# Engineering an antibody Fv against a bacterial glutaredoxin

Glutaredoxins are small proteins that carry out thiol-disulfide exchange, and a bacterial one was the target here.

Target sequence: MINNNSAIIVYSTSWCGPCASAKRLLKEKGFSFDEVDIEENGMTREDLYEKTGGRTVPQIVVDGKTIGGYNNLLELESDGMLIV

Starting Fv: VH: DVQLQESGPSLVKPSQTLSLTCSVTGDSISRGEWSWIRKFPGNRLEYMGYVDSFGLIFYNPSLKSRISITRDTSKNQYYLDLNSVTTEDTATYYCANEYKGYWGQGTLVTVSA VL: DIVLTQSPATLSVTPGNSVSLSCRASQSIFKDLHWYQQKSHESPRLLIKYATELESGIPSRFRGRGRGTRFRLSINSVETEDFGMYFCQQSLTEPLTFGGGTKLEIK

Co-folded model of the target and the binder:
């Protein structure tokens, strides 16, 4: 269950299609989130892995726990788990 | 302004390697995703693969054993090699950054004996 | 691979009339569907991104709608410059795939 009190961080790049889609879904549902552009922040794939457990973008972190990428967010939405 | 321009041979013989260059001006290929896409004579479009800012490469599984995408950031160019071509590889080849809406003019490559 | 089925294959229209083009996905792709126009001897031109978002510089007579598996591109009051091929493209899952196209031609 993800709600308006959840602290959401999206690790992304400006050119990533699934990143753009994940942000659109979160905005459509009315969630606030922070973005970390890994390219602009000079993060390596290893840095991303250490922070999130994943080596690709997007990585969506909710209250410090990684839920995965865009497909994982879509599954949560389809299961009614994104509650504003 | 960002411009992409394909270059290479217009005719390749069967079993040879098709080699193309995409020259990019107005943006750096060290950022973003840079793709190869082809259009067959019947108007079917096929996404071939890309190289990204980390040097990560994706190949369409249908081409994986035959395709190679590389880049030279010092020349701001990226490349397509397609091995063991047949007449079915005859197509117009585009380089693109489709997320930003940038496409090259396209180059027709004919595979014929 | 996600298959995109476009219909009709060919659509004949008199300039000034309106048309609607269909794209159906073999599985749900949310709004990860984009529309391109390609005229003869030209590169594809992005018209609509993410099902509904009009690309900068594209005339407002173009409109996209849809979500999930069914998408449409509408052109109100078709102009002579609009004739050509129209493709949908999904970006949910690699490999990215295109529909087979709809040819818009003068009646």
């Amino acid at each position: 269950m993800i709600n308006n009190n959840s602290a959401i961080i999206v690790y992304s790049t400006s050119w990533c299609g699934p990143c753009a889609s994940a942000k659109r879904l979160l905005k459509e549902k009315g969630f606030s989130f922070d973005e970390v552009d890994i390219e602009e922040n000079g993060m390596t794939r290893e840095d991303l892995y250490e922070k999130t457990g994943g080596r690709t973008v997007p990585q969506i972190v909710v209250d410090g726990k990684t839920i995965g990428g865009y497909n994982n967010l879509l599954e949560l939405e389809s299961d009614g788990m994104l509650i504003v | 302004d960002v411009q992409l321009q394909e270059s290479g041979p217009s005719l390749v013989k069967p079993s040879q390697t098709l080699s193309l260059t995409c020259s990019v001006t107005g943006d750096s290929i060290s950022r973003g995703e840079w793709s190869w896409i082809r259009k067959f004579p019947g108007n079917r479009l096929e996404y071939m693969g890309y190289v990204d800012s980390f040097g990560l490469i994706f190949y369409n599984p249908s081409l994986k054993s035959r395709i190679s995408i590389t880049r030279d950031t010092s020349k701001n160019q990226y490349y397509l090699d397609l091995n063991s071509v047949t007449t079915e590889d005859t197509a117009t080849y585009y380089c693109a950054n489709e997320y930003k809406g940038y496409w090259g003019q396209g180059t027709l490559v004919t595979v014929s004996a | 691979d996600i298959v995109l089925t476009q219909s009709p294959a060919t659509l004949s229209v008199t300039p000034g009339n309106s048309v609607s083009l269909s794209c159906r996905a073999s599985q749900s792709i949310f709004k990860d569907l984009h529309w391109y126009q390609q005229k003869s001897h030209e590169s594809p031109r992005l018209l609509i991104k993410y099902a509904t978002e009009l690309e900068s510089g594209i005339p407002s007579r173009f409109r996209g709608r849809g979500r999930g598996t069914r998408f449409r591109l509408s052109i109100n009051s078709v102009e002579t410059e609009d004739f050509g091929m129209y493709f949908c493209q999904q970006s949910l899952t690699e490999p990215l795939t295109f529909g087979g196209g709809t040819k818009l031609e003068i009646k």

The binding site combined a helical face, including Ser21, Arg24, Glu28 and Tyr70, with a neighboring patch around Trp15, Glu39 and Arg45. Antibody residues are marked VH or VL and numbered sequentially along each chain, while unmarked residues belong to the target. All structures and outcomes were computed, and no affinity was measured.

## The heavy chain beside Trp15

The first variant carried VH Tyr99Ser, in CDR-H3, where the tyrosine lay against Gly17. It was predicted to bind more tightly than the starting design and became the current lead. The serine touched Trp15 instead, suggesting that a small side chain fitted more comfortably here.

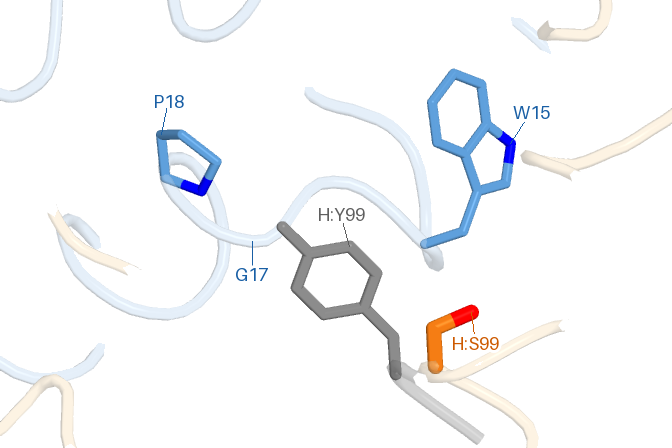
VH Tyr99Ser near Trp15, Gly17 and Pro18, with the old side chain gray, the new one orange and target residues blue. Dashes in these pictures mark polar contacts in a single prediction; only those that persist from model to model count as bonds in the text.

VH Ser99Phe/VL Leu92Arg replaced that serine together with a CDR-L3 leucine resting on Tyr70. Predicted binding was far weaker, and the complex could not be modelled reliably. Restoring a ring beside Trp15 or putting a charge in a hydrophobic contact could each have been responsible.

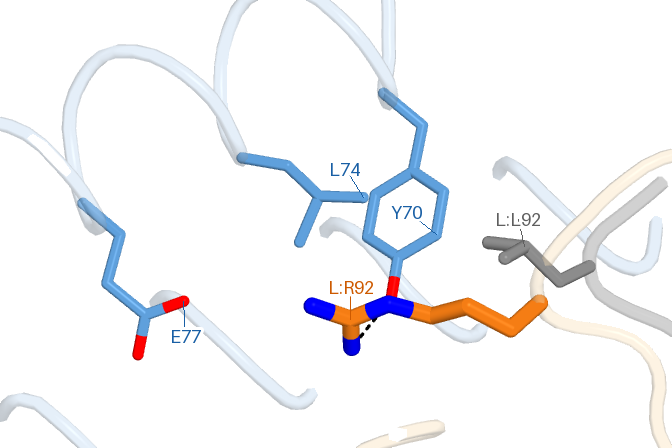
VL Leu92Arg with Tyr70, Leu74 and Glu77.

VH Glu33Met exchanged a CDR-H1 glutamate lying against Trp15 for an uncharged side chain of similar length. The calculation strongly disfavored it and gave no dependable structure. The contacts did not explain this, since methionine ordinarily suits an aromatic neighbor.

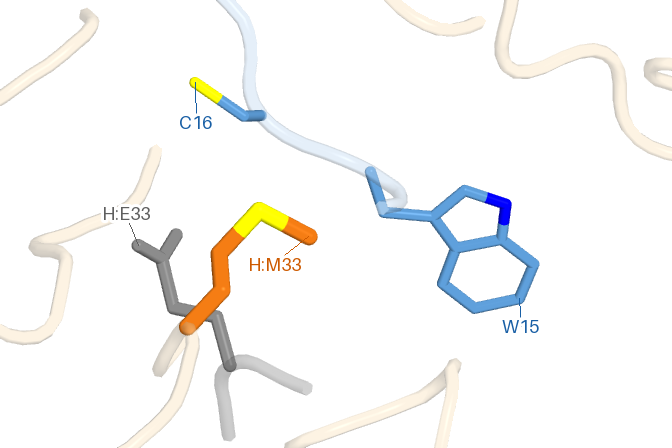
VH Glu33Met with Trp15 and Cys16.

## CDR-L1 on the helical face

VL Phe30Tyr added a hydroxyl to a ring that touched Leu25 and Glu28. This variant was a better predicted binder and became the current lead. The tyrosine contacted Leu25 and Leu74 and hydrogen-bonded to Glu28, apparently suiting a hydrophobic patch with an acidic edge. Elsewhere, VH Asp52 gained a salt bridge with Arg45, VH Phe54 reached Glu39 and VL Tyr50 met Ser21, so the benefit may have extended across the interface.

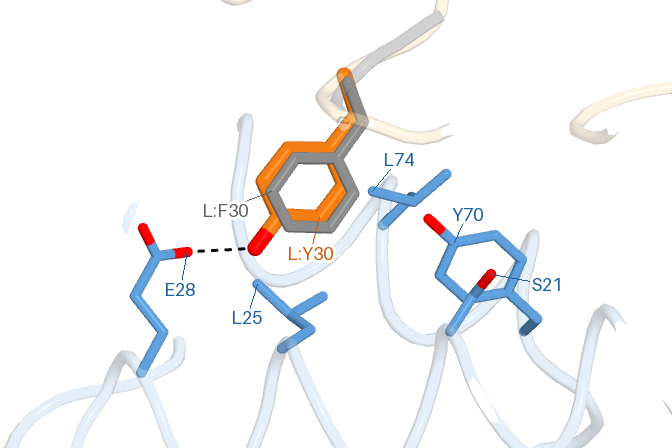
VL Phe30Tyr with Ser21, Leu25, Glu28, Tyr70 and Leu74.

## CDR-H1 and CDR-H2 around Trp15, Glu39 and Arg45

VH Glu33His put a ring in place of the glutamate beside Trp15. The variant was expected to be a much weaker binder, and its placement on the target was uncertain. Histidine's rigid shape may have fitted poorly, though no contacts were available to confirm this.

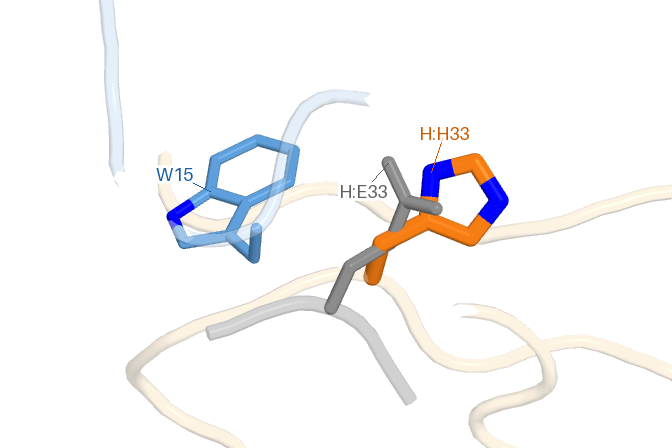
VH Glu33His with Trp15.

VH Gly32Asp added a side chain to a CDR-H1 residue whose backbone hydrogen-bonded to Glu39. Predicted binding was far weaker. The aspartate touched Trp15, the hydrogen bond disappeared, VH Arg31 lost its contact with Glu39, and VH Phe54 left both Thr13 and Glu39. The added side chain probably disturbed how the loops sat on the target.

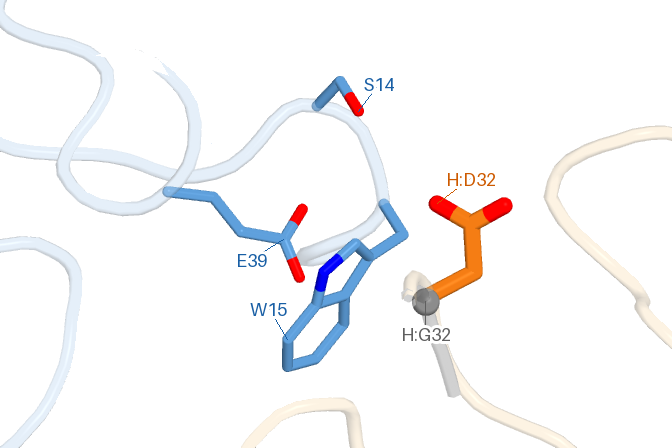
VH Gly32Asp with Ser14, Trp15 and Glu39.

VH Phe54Gly removed a CDR-H2 ring nestled among Thr13, Trp15, Ile38, Glu39 and Arg45. The result was a much poorer predicted binder with no well-defined binding mode. Glycine presumably left empty the space that the ring had filled.

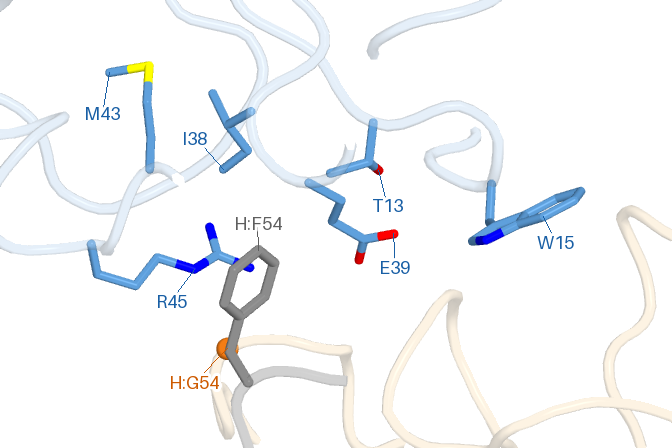
VH Phe54Gly with Thr13, Trp15, Ile38, Glu39, Met43 and Arg45.

In the same loop, VH Asp52Gly deleted a side chain that touched Trp15 and formed a salt bridge with Arg45. It was strongly disfavored by the calculation, which found no trustworthy arrangement. Glycine could supply neither interaction and may also have loosened the loop.

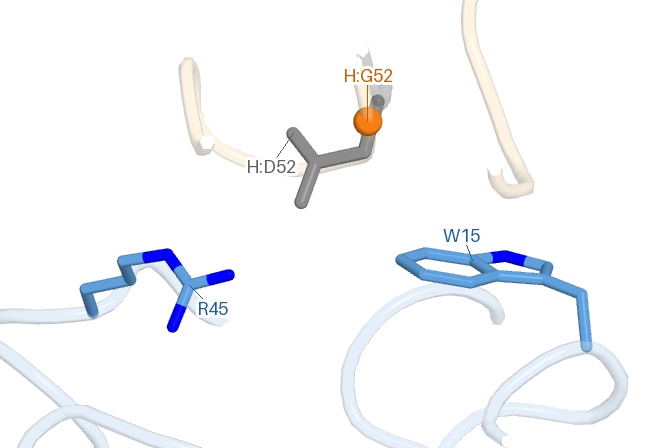
VH Asp52Gly with Trp15 and Arg45, the variant overlaid on the earlier design's pose.

VH Leu56Asp/Glu98Met changed a CDR-H2 leucine lying against Arg45 and a CDR-H3 glutamate with no consistent target contact. The variant was predicted to bind more tightly and became the current lead. VH Asp56 kept the contact with Arg45 and added a salt bridge, while VH Met98 made no lasting contact. The charge pairing was a plausible explanation, but neither mutation was tested alone.

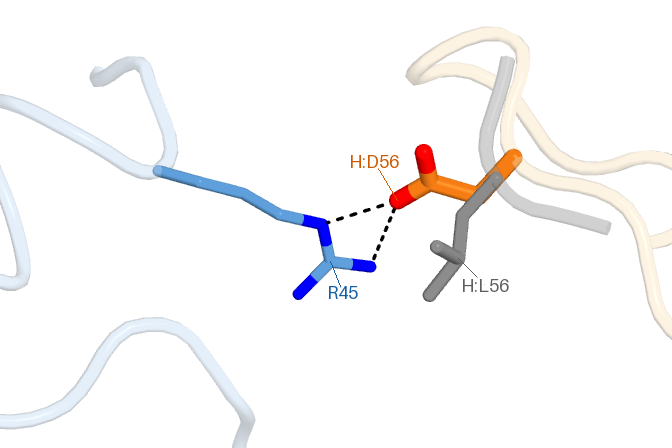
VH Leu56Asp with Arg45.

VH Gly32Arg placed a positive side chain at the position whose backbone bonded to Glu39. This variant was expected to be a far weaker binder. Like aspartate, arginine touched Trp15 and lost the hydrogen bond. VH Arg31 also gave up its packing and salt bridge with Glu39, and VH Phe54 left Thr13. Such similar results from opposite charges pointed to a need for glycine's small size or backbone freedom.

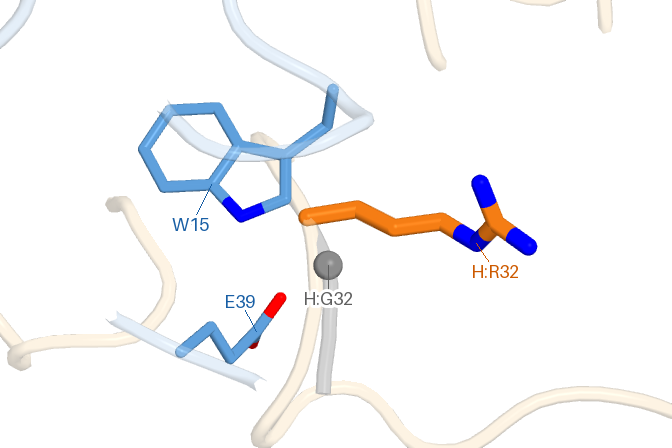
VH Gly32Arg with Trp15 and Glu39.

VH Asp52Tyr substituted an aromatic ring for the aspartate that met Trp15 and Arg45. Predicted binding was much weaker, and no reliable complex emerged. Both glycine and tyrosine lacked the negative charge, so this position probably favored a compact acid.

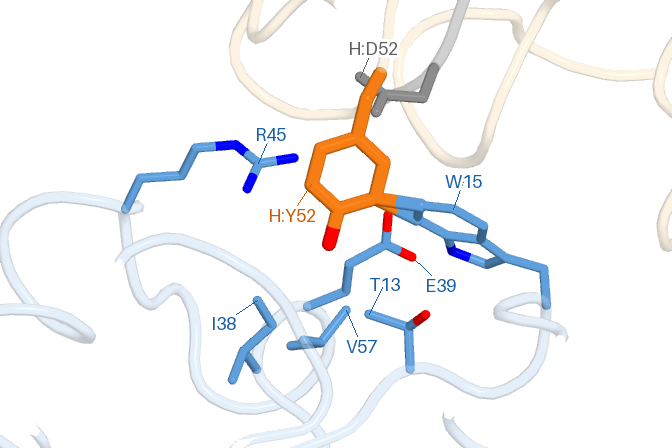
VH Asp52Tyr with Thr13, Trp15, Ile38, Glu39, Arg45 and Val57.

## CDR-H2, CDR-L2 and their neighbors

VH Asp56Ser/VL Tyr50Leu replaced an acid paired with Arg45 and a CDR-L2 ring lying against Ser21 and Arg24. The variant was a far poorer predicted binder, with an uncertain orientation. Losing the salt bridge, the flat aromatic surface or both could have accounted for this.

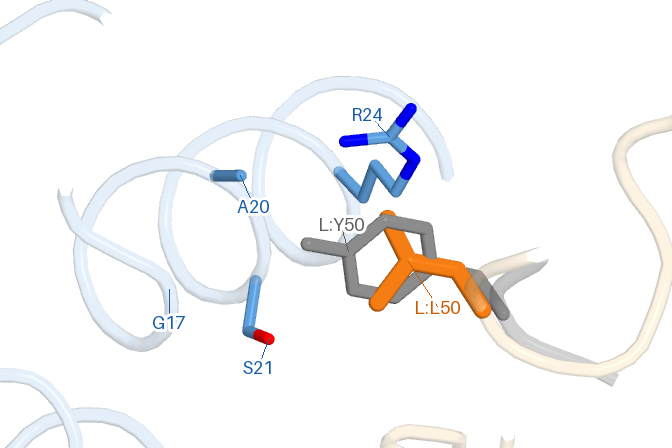
VL Tyr50Leu with Gly17, Ala20, Ser21 and Arg24, the variant overlaid on the earlier design's pose.

VH Gly55Asp altered a CDR-H2 glycine that had no regular contact with the target. Predicted binding was essentially unchanged, and the current lead was kept. The aspartate also stayed clear of the target, which probably explained the tolerance.

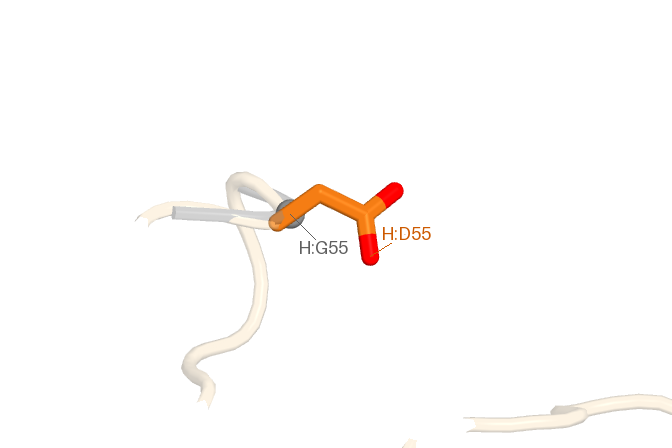
VH Gly55Asp, with no target residue near enough to be drawn.

VH Glu33Met/Gly55Asp combined that mutation with replacement of the glutamate beside Trp15. The calculation rated it about level with the current lead, which stayed in place. VH Met33 touched Trp15, and VH Asp55 again made no steady contact. Methionine had been strongly disfavored earlier, so its effect apparently depended on the surrounding sequence. Several positions differed between the two variants, and none could be singled out as the cause.

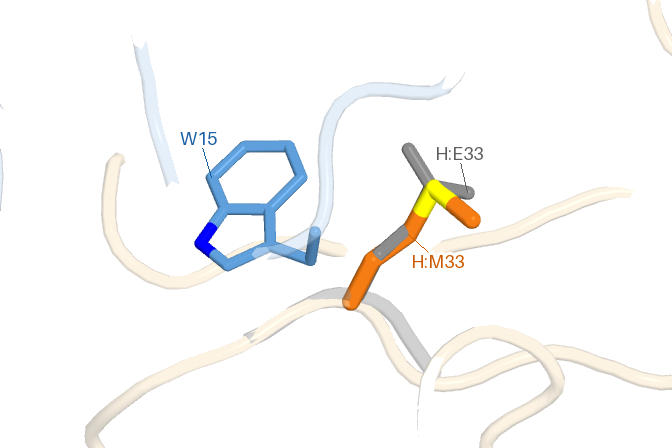
VH Glu33Met with Trp15.

VL Glu53Asp shortened a CDR-L2 side chain that lay along Arg24 and formed a salt bridge with it. The variant was predicted to bind more weakly. Aspartate kept the salt bridge but lost the packing. Around Arg24, VL Thr52 gained a hydrogen bond, and the positive charge of VL Lys31 came close while that of VL Lys49 withdrew. Glutamate's extra length therefore seemed to matter even with the charge preserved.

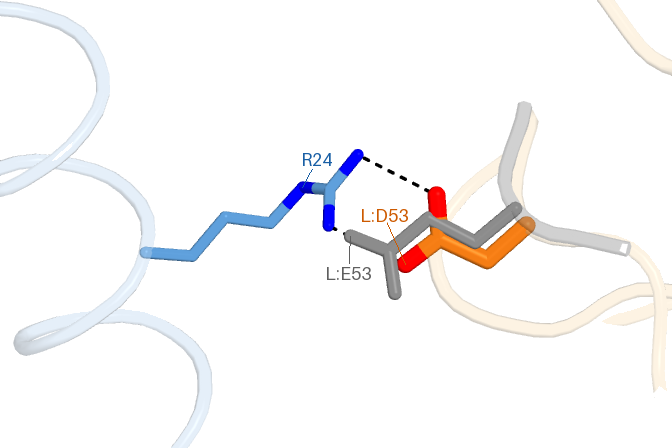
VL Glu53Asp with Arg24.

VH Asp56Pro/VL Asp32Arg replaced an acid paired with Arg45 and a CDR-L1 aspartate that hydrogen-bonded to Ser21 and Tyr70 while resting on the latter. The calculation strongly disfavored this variant and could not place it with confidence. Proline removed a charge and may have strained CDR-H2, while arginine was probably ill suited to a short hydrogen-bond acceptor's role. Their effects could not be separated.

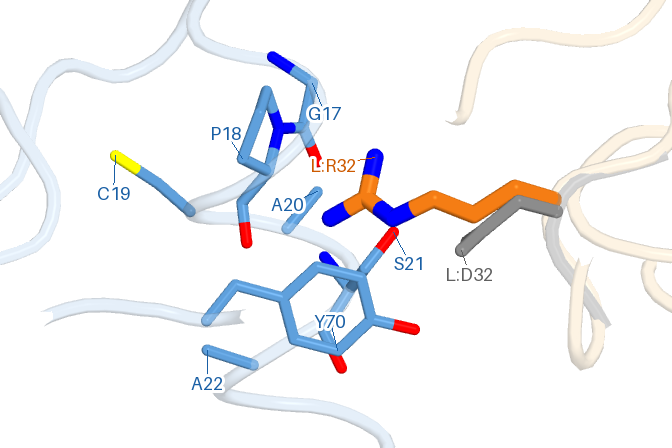
VL Asp32Arg with Gly17, Pro18, Cys19, Ala20, Ser21, Ala22 and Tyr70, the variant overlaid on the earlier design's pose.

## The interface as a whole

The best design carried VH Leu56Asp/Glu98Met/Tyr99Ser and VL Phe30Tyr. It was predicted to bind far more tightly than the starting Fv, and its interface was modelled with confidence.

Final Fv: VH: DVQLQESGPSLVKPSQTLSLTCSVTGDSISRGEWSWIRKFPGNRLEYMGYVDSFGDIFYNPSLKSRISITRDTSKNQYYLDLNSVTTEDTATYYCANMSKGYWGQGTLVTVSA VL: DIVLTQSPATLSVTPGNSVSLSCRASQSIYKDLHWYQQKSHESPRLLIKYATELESGIPSRFRGRGRGTRFRLSINSVETEDFGMYFCQQSLTEPLTFGGGTKLEIK

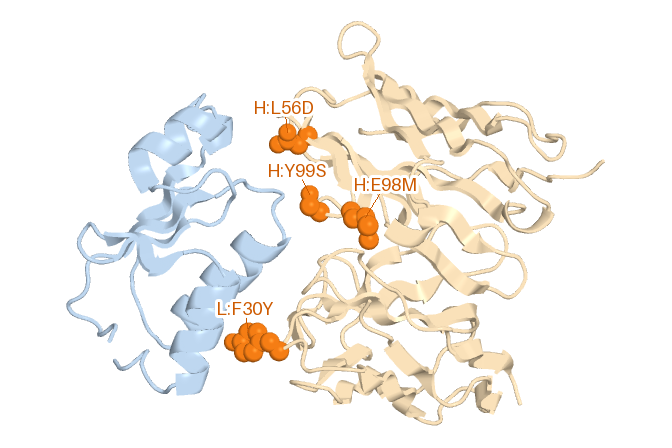
The final complex, with the target pale blue, the Fv pale orange and side chains that differ from the start shown as orange spheres.

Around Trp15, the predictions favored an aromatic ring at VH 54, a small serine at VH 99, and glycine at VH 32, whose backbone bonded to Glu39 alongside VH Arg31 and VH Ser53. Glutamate was the most dependable choice at VH 33, where methionine was tolerated in only one setting. Arg45 was best served by aspartates at VH 52 and VH 56, although the latter was only changed alongside other mutations.

On the helical face, the predictions favored tyrosine at VL 30, covering Leu25 and Leu74 while bonding to Glu28, and glutamate at VL 53 against Arg24. VL Asp32, VL Tyr50 and VL Leu92 completed the contacts around Ser21, Arg24 and Tyr70, but were never tested individually. The framework salt bridge from VL Arg67 to Glu28 was not probed.

The changes to avoid, by these calculations, were adding a charged side chain at VH 32, placing histidine at VH 33 or a large ring at VH 99, removing the acid at VH 52 or the ring at VH 54, and shortening VL Glu53.